# Reading mutations in a minibinder against a Nocardioides DUF4349 protein

The target is a DUF4349 domain-containing protein from Nocardioides, and the sequence used here may be a single domain of it. The binding site is a mostly helical surface that takes in a short loop.

Target sequence: MALGATVLLATGLTACVPSQPSRADWRASARQALDDTTSEVESVALVLDLESRDRLPGRSARVAAVESEESLASAEQTFTSQQPPPGTGRQDAEVQDVLGRATDLLREARVAVTAGDEASYDALRARLGELSDDLDRVGEDLR

Starting design, a 66-residue minibinder: TVREFVRHTEEAVRGGMSQEDLDFLVDFVRENGISAKEQIQVVSYFDQLGNEDGVEMVARVILALR

In silico complex, binder last:
């Protein structure tokens, strides 16, 4: 019964895919990652504001914060799983840096929302706003 | 799809925000795969317009989905 093993070997050979996108594909991927990250950062800032003003129940805020953290982590992993093409290394490092900072900050926000630590919300919102500005600046540098 | 959610929410607000309105919106969110992030964006949209009932309606939807 060796036929099954032969088929598995053949399918394994088709998994050899180049790890590096073209410059155009990298730029599109970077822009998408920045847009997704900005959307999540701004969503969490809204969650903190709405909850602080009793417009959003704390249980709803916790769900939203967890989902935003998870969505951002997924977007960051998708982008950073690529090998940047020649000539993009500095910009790739800059994009990865701002995505990582966003992931860390969303983790802090999720922790604060889960704990009901509303005293921290104003500072977190200020940091989320600064990060949103940094995301926009990095995106503008990509054109 | 999110634009339709906004429109249906506006209709629910005008209609009195009944339990039937809530059930419809919850089903709409599930059927169309509207994420919690998108629901929060809609909450913010109504908040920016000063539409307190729209804010409340979507907040109820978020709770009901949990």
């Amino acid at each position: 019964m060796a036929l099954g093993a032969t088929v598995l070997l053949a399918t394994g050979l088709t998994a050899c895919v180049p790890s590096q996108p073209s410059r155009a594909d990298w730029r599109a991927s970077a822009r998408q990652a920045l847009d997704d990250t900005t959307s999540e950062v701004e969503s969490v800032a809204l969650v903190l504001d709405l909850e602080s003003r009793d417009r959003l129940p704390g249980r709803s805020a916790r769900v939203a914060a967890v989902e935003s953290e998870e969505s951002l982590a997924s977007a960051e992993q998708t982008f950073t799983s690529q090998q940047p093409p020649p000539g993009t290394g500095r910009q790739d490092a800059e994009v990865q840096d701002v995505l990582g900072r966003a992931t860390d900050l969303l983790r802090e926000a999720r922790v604060a929302v889960t704990a009901g630590d509303e005293a921290s919300y104003d500072a977190l919102r200020a940091r989320l706003g600064e990060l949103s500005d940094d995301l926009d600046r990095v995106g503008e540098d990509l054109r | 799809t999110v634009r339709e959610f906004v429109r249906h929410t506006e209709e629910a607000v005008r209609g009195g925000m009944s339990q039937e309105d809530l059930d419809f919106l919850v089903d709409f969110v599930r059927e169309n795969g509207i994420s919690a992030k998108e629901q929060i964006q809609v909450v913010s949209y109504f908040d920016q317009l000063g539409n307190e009932d729209g804010v409340e309606m979507v907040a109820r939807v978020i709770l009901a989905l949990r």

At the site, target Leu46, Val47, Leu50, Val63 and Ala64 offer nonpolar surface, as do Leu56 and Pro57 in the loop. Target Glu40, Arg53, Arg55, Arg59 and Glu67 supply charge. The binder meets them with its third and fourth helices and its final residue.

Every structure here is predicted, and every outcome comes from comparing computed interfaces, with nothing measured. All mutations are in the binder, and each mutant is built on and judged against the best design so far, called the template.

## 1. Leu63→Trp

Does Leu63→Trp leave the binder's affinity intact? No, predicted affinity drops.

Binder Leu63, in helix 4, rests against target Arg59 and Ser60. The mutant cannot be placed reliably, so its contacts are unknown, but the indole ring may be too bulky for the space leucine fills. The starting design remains the template.

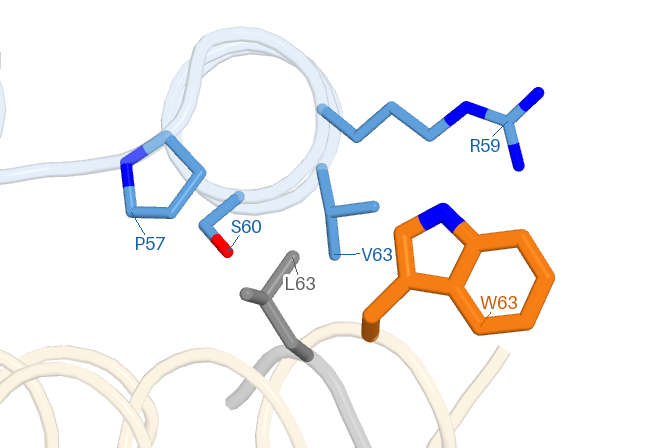
Leu63→Trp, with the old side chain in gray, the new one in orange, and target Pro57, Arg59, Ser60 and Val63 in blue. These views use one predicted model apiece and draw its polar contacts as dashes; the text follows the consensus of the predictions, so the two can differ.

## 2. Ser44→Met and Val55→Tyr

Rank Ser44→Met with Val55→Tyr against the template: which binds more strongly? The template is predicted to.

Binder Ser44, in helix 3, touches target Leu46, while binder Val55, in helix 4, only grazes target Arg55. Both replacements are larger and could crowd the interface, but the mutant's pose is uncertain and neither can be blamed alone.

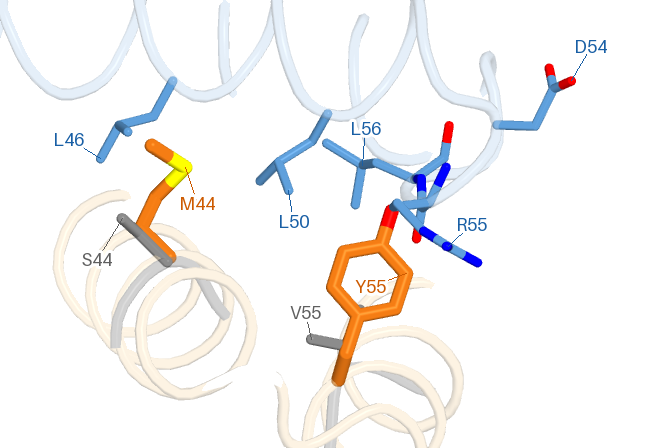
Ser44→Met and Val55→Tyr, laid onto the template's pose near target Leu46, Leu50 and Arg55.

## 3. Ser44→Arg and Glu56→Asp

Is binding lost with Ser44→Arg and Glu56→Asp? Yes, predicted binding declines.

Binder Glu56, in helix 4, has no lasting contact with the target. Suspicion therefore leans toward position 44, where a long, charged arginine would suit target Leu46 poorly. No dependable pose emerges to check this inference.

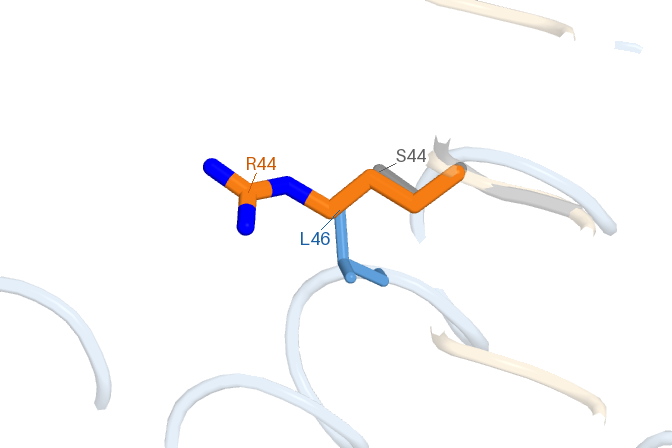
Ser44→Arg, laid onto the template's pose beside target Leu46.

## 4. Lys37→Tyr and Asp47→Leu

Do Lys37→Tyr and Asp47→Leu leave affinity intact? No, computed affinity falls.

In helix 3, binder Lys37 forms a salt bridge with target Glu40 and a hydrogen bond with target Ser39. Binder Asp47 pairs with target Arg53 and lies against target Leu50. The mutant has no trustworthy pose, and losing these complementary charges is a plausible cause, though their shares cannot be separated.

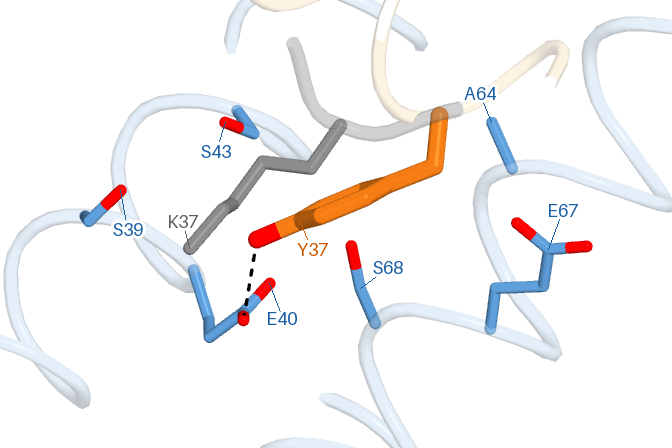
Lys37→Tyr near target Ser39, Glu40 and Ser43.

## 5. Asp47→Trp and Leu63→Gln

Which binds more strongly, the template or the mutant with Asp47→Trp and Leu63→Gln? The template does, by a wide predicted margin.

Tryptophan removes the charge facing target Arg53, and glutamine puts a polar amide where leucine meets target Arg59 and Ser60. Either could be costly, and the mutant's placement is too doubtful to say more.

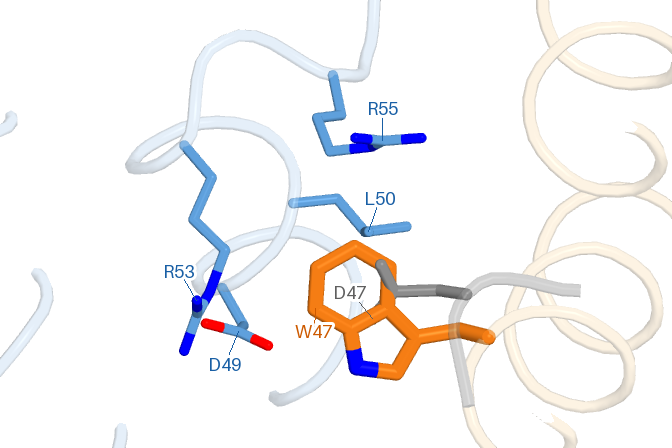
Asp47→Trp near target Leu50, Arg53 and Arg55.

## 6. Ala36→Tyr and Val43→Met

Is binding lost with Ala36→Tyr and Val43→Met? Yes, modelled binding weakens.

In helix 3, binder Ala36 touches target Glu67 and binder Val43 touches target Leu50. Longer side chains may hold this helix away from the target, but the mutant gives no reliable contacts to show where the trouble lies. The starting design is still the template.

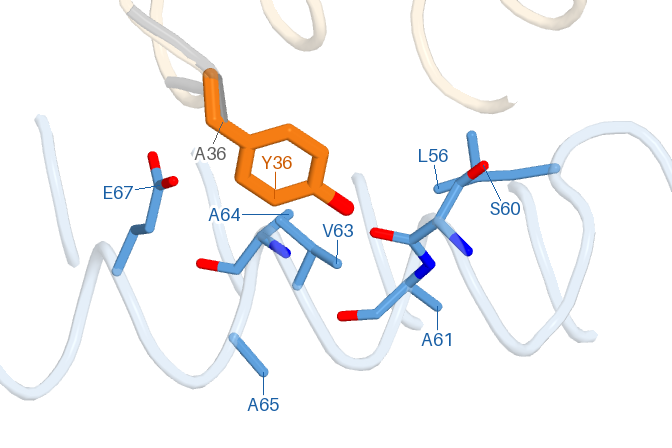
Ala36→Tyr, laid onto the template's pose near target Val63, Ala64 and Glu67.

## 7. Ala59→Asn

Does Ala59→Asn leave affinity unchanged? No, predicted affinity actually increases.

Binder Ala59, in helix 4, scarcely reaches target Pro57 and Ser60. Asparagine settles against that proline and hydrogen-bonds to the backbone of target Arg55, while binder Val55 comes into firmer contact with the same arginine. A compact polar side chain that reaches the loop seems to suit this spot. This mutant becomes the template.

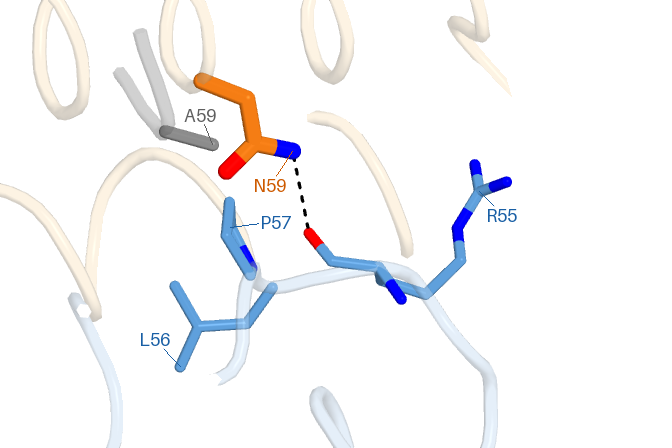
Ala59→Asn beside target Arg55, Leu56 and Pro57.

## 8. Glu52→Tyr and Asn59→Ser

Rank Glu52→Tyr with Asn59→Ser against the template: which binds more strongly? Neither; they look equivalent in the prediction.

Binder Glu52, in helix 4, forms a salt bridge with target Arg55, whereas tyrosine lies against that arginine and hydrogen-bonds to it. Serine loses the backbone hydrogen bond but still touches target Pro57. The mutations may each be harmless or may offset one another. Neither is kept.

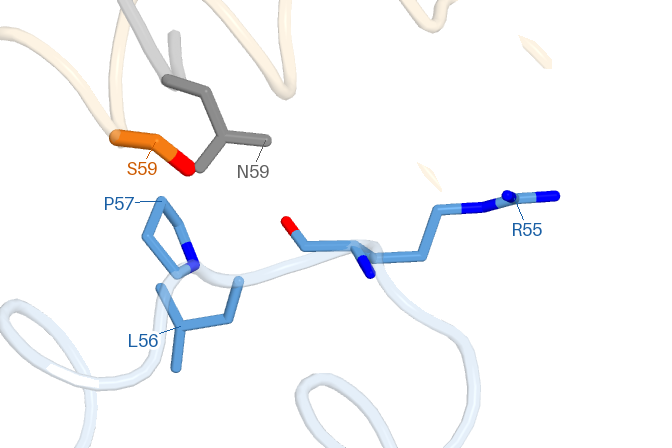
Asn59→Ser beside target Arg55, Leu56 and Pro57.

## 9. Ser44→Val

Is binding lost with Ser44→Val? Yes, predicted binding declines sharply.

Valine touches target Leu46 and Leu50, just as serine does in this template, but binder Ile40 loses its contact with target Leu46. The branched side chain may wedge helix 3 out of its best fit. Even beside leucines, a more hydrophobic residue need not help if space is short.

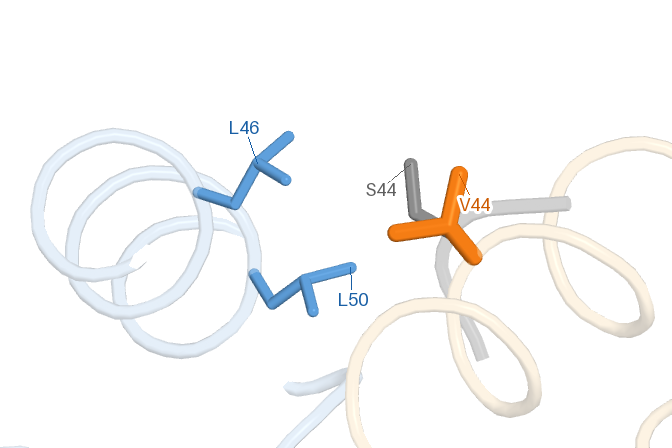
Ser44→Val beside target Leu46 and Leu50.

## 10. Val43→Gln and Val55→Trp

Do Val43→Gln and Val55→Trp leave affinity intact? No, computed affinity drops.

Glutamine gives up valine's contact with target Leu50 and merely brushes the loop. Tryptophan stays against target Arg55 and adds a hydrogen bond to its backbone. Elsewhere, binder Ala36 and Ile62 gain contacts, but binder Ile40 parts from target Leu46 and Ala64, and binder Lys37 loses its hydrogen bond to target Ser39. The losses along helix 3 probably outweigh the gains.

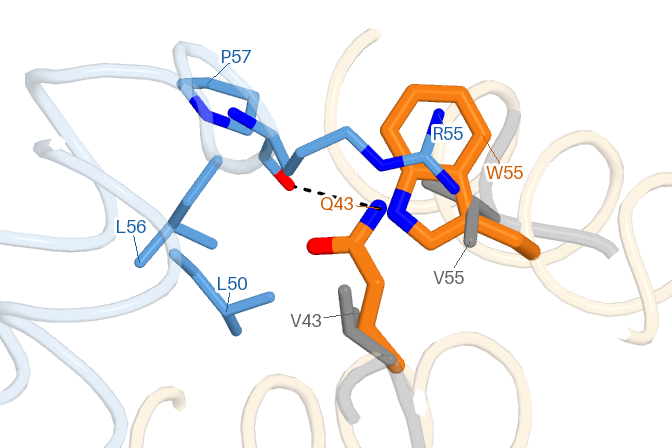
Val43→Gln and Val55→Trp near target Leu50, Arg55, Leu56 and Pro57.

## 11. Val43→Met and Asp47→Gln

Which binds more strongly, the template or the mutant with Val43→Met and Asp47→Gln? The template is predicted to be far stronger.

In this template, binder Asp47 forms salt bridges with target Arg53 and Arg55, which neutral glutamine cannot reproduce. Methionine also lengthens the side chain facing target Leu50. Both may contribute, and the mutant finds no convincing pose.

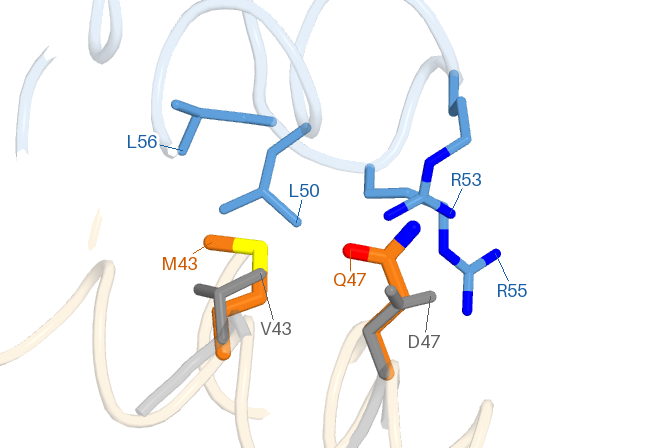
Val43→Met and Asp47→Gln, laid onto the template's pose near target Leu50, Arg53 and Arg55.

## 12. Asp47→Glu and Asn59→Ile

Is binding lost with Asp47→Glu and Asn59→Ile? Yes, modelled binding falls steeply.

Glutamate keeps the charge but may carry it too far out for target Arg53 and Arg55. Isoleucine brings a branched, nonpolar group to the target loop's polar backbone. With the pose unresolved, either explanation remains possible.

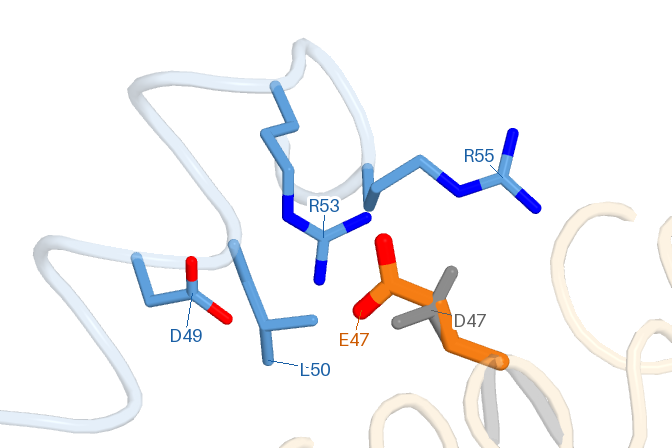
Asp47→Glu, laid onto the template's pose near target Leu50, Arg53 and Arg55.

## 13. Ile40→Lys and Val43→Ile

Do Ile40→Lys and Val43→Ile leave affinity intact? No, predicted affinity drops a long way.

Binder Ile40, in helix 3, nestles among target Leu46, Val47, Leu56 and Ala64. The mutant adopts a different pose, in which neither new residue keeps hold of the target. The cost of burying lysine's charge in that nonpolar patch is the likeliest reason, although Val43→Ile may add to it.

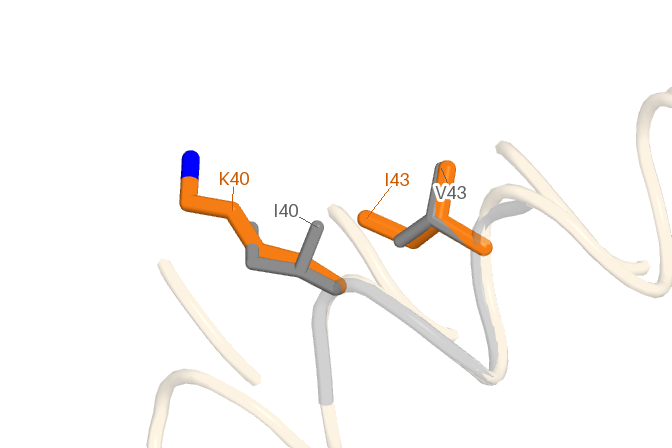
Ile40→Lys and Val43→Ile, with the old binder laid onto the new pose and no target residue near enough to draw.

## 14. Arg66→Ile

Rank Arg66→Ile against the template: which binds more strongly? The mutant appears far stronger in the prediction.

At the binder's end, Arg66 touches target Val63. Isoleucine keeps that contact, leans on target Arg59, and hydrogen-bonds to it through its own backbone. A nonpolar side chain plausibly suits the valine better and avoids positive charge near the target's arginine. The gain comes even though binder Ile40 leaves target Ala64 and binder Ile62 leaves target Ser60. Ile66 joins Asn59 in the template.

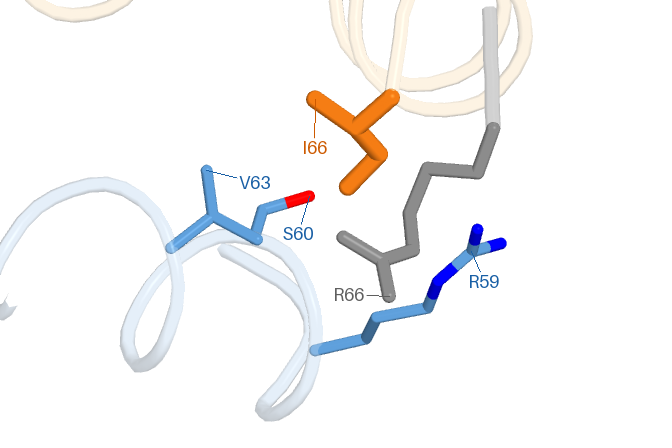
Arg66→Ile beside target Arg59, Ser60 and Val63.

## 15. Val43→Met

Is binding lost with Val43→Met alone? Yes, computed binding declines greatly.

Methionine keeps valine's contact with target Leu50 and also reaches target Leu56. However, binder Ser44 parts from target Leu50, binder Leu63 parts from target Pro57, and binder Asn59 switches its hydrogen bond from the backbone of target Arg55 to target Ser60. The extra length seems to unsettle both helices, which may also help explain mutants 6 and 11.

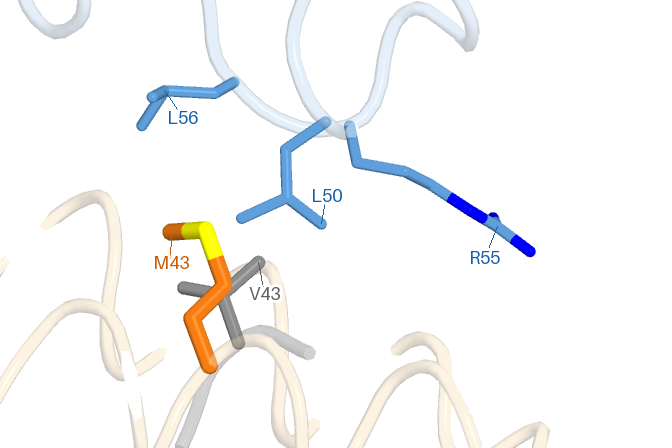
Val43→Met near target Leu50, Arg55 and Leu56.

## 16. Leu63→Trp

Does Leu63→Trp leave the current template's affinity intact? No, predicted affinity drops sharply.

Binder Leu63 now sits against target Pro57 and Arg59, and tryptophan retains only the arginine contact. Binder Ile66 picks up target Ser60 but loses its backbone hydrogen bond to target Arg59. As suspected for mutant 1, the ring appears too large, here disturbing the nearby chain end.

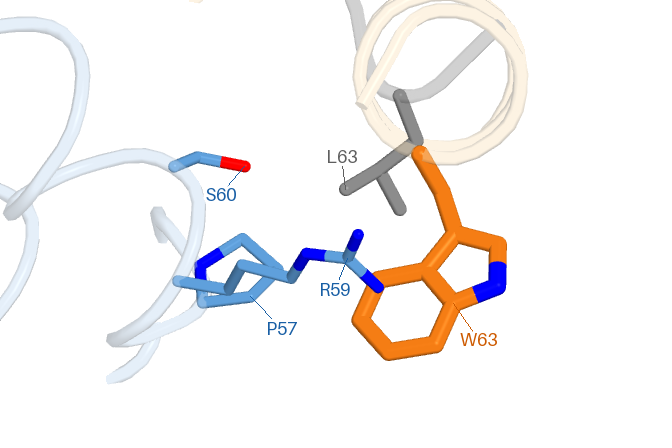
Leu63→Trp beside target Pro57, Arg59 and Ser60.

## 17. Ala36→Leu and Glu52→Asp

Which binds more strongly, the template or the mutant with Ala36→Leu and Glu52→Asp? The mutant does, by a large predicted margin.

In this template, binder Ala36 only skims target Glu67, whereas leucine reaches nonpolar target Val63 and Ala64. Aspartate preserves the salt bridge to target Arg55. Binder Ile66 gains contact with target Ser60, while binder Ser44 and Asp47 lose their packing against target Leu50 and Arg55, respectively. Leucine's hydrophobic contact is an appealing explanation, but neither mutation is tested alone. Both enter the template.

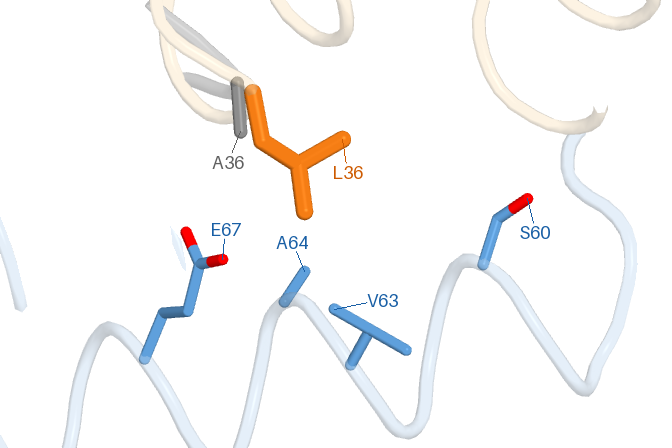
Ala36→Leu near target Val63, Ala64 and Glu67.

## 18. Asn59→Asp

Is binding lost with Asn59→Asp? No, it is predicted to be preserved.

Aspartate still rests on target Pro57 but cannot donate the hydrogen bond to the backbone of target Arg55. Together with mutant 8, this suggests that the bond is dispensable and that reaching the proline with a small polar residue matters more. The template keeps Asn59.

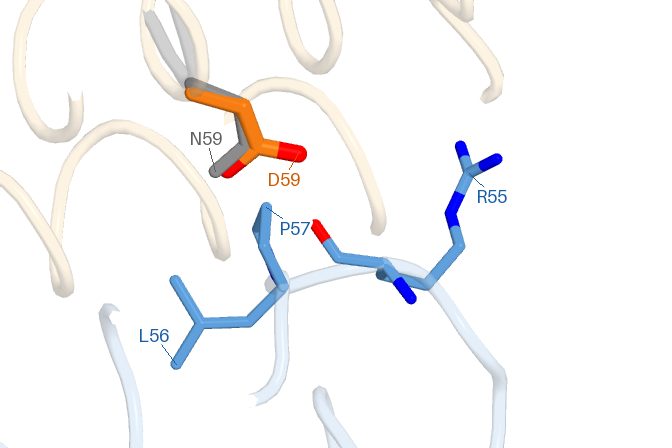
Asn59→Asp beside target Arg55, Leu56 and Pro57.

## 19. Asp47→Arg

Does Asp47→Arg leave affinity intact? No, modelled affinity drops.

Aspartate touches target Leu50 and forms salt bridges with target Arg53 and Arg55. Arginine lies against those arginines but brings like charge close to target Arg53. Trading attraction for repulsion probably explains the decline, even though binder Ser44 regains contact with target Leu50.

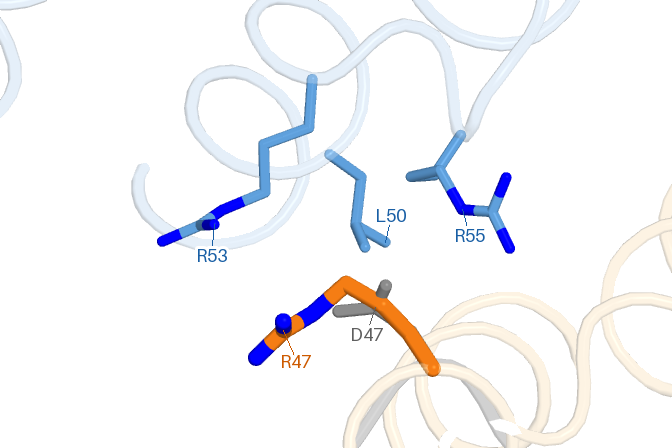
Asp47→Arg near target Leu50, Arg53 and Arg55.

## The best design

Mutant 17 is the best overall, carrying Ala36→Leu, Glu52→Asp, Ala59→Asn and Arg66→Ile. It is predicted to bind far more strongly than the starting design, and its interface is modelled with confidence.

Final sequence: TVREFVRHTEEAVRGGMSQEDLDFLVDFVRENGISLKEQIQVVSYFDQLGNDDGVEMVNRVILALI

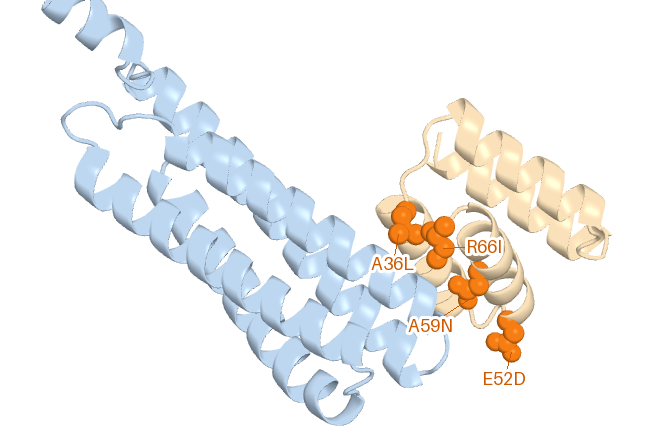
The whole final complex, with the target in pale blue, the binder in pale orange, and side chains that differ from the start as orange spheres.

## What this target wants from a binder

Along binder helix 3, the predictions favor a closely fitted nonpolar center with matching charges on either side. Binder Ile40 sits among target Leu46, Val47 and Leu56, and binder Leu36, though tested only alongside Asp52, extends the contact to target Val63 and Ala64. Binder positions 43 and 44 do best with compact valine and serine. Binder Lys37 complements target Glu40, Asp47 complements target Arg53 and Arg55, and an acid at position 52 also pairs with target Arg55.

Further along the binder, the predictions favor a small polar residue at 59 and leucine at 63, both against target Pro57. The largest gain from a single mutation comes from nonpolar isoleucine at 66, against target Arg59 and Val63.

They disfavor added bulk at binder positions 43, 44 and 63 and a positive charge at 47. With less certainty, because the mutations come in pairs, they also argue against placing a charge at 40 or removing the charges at 37 and 47.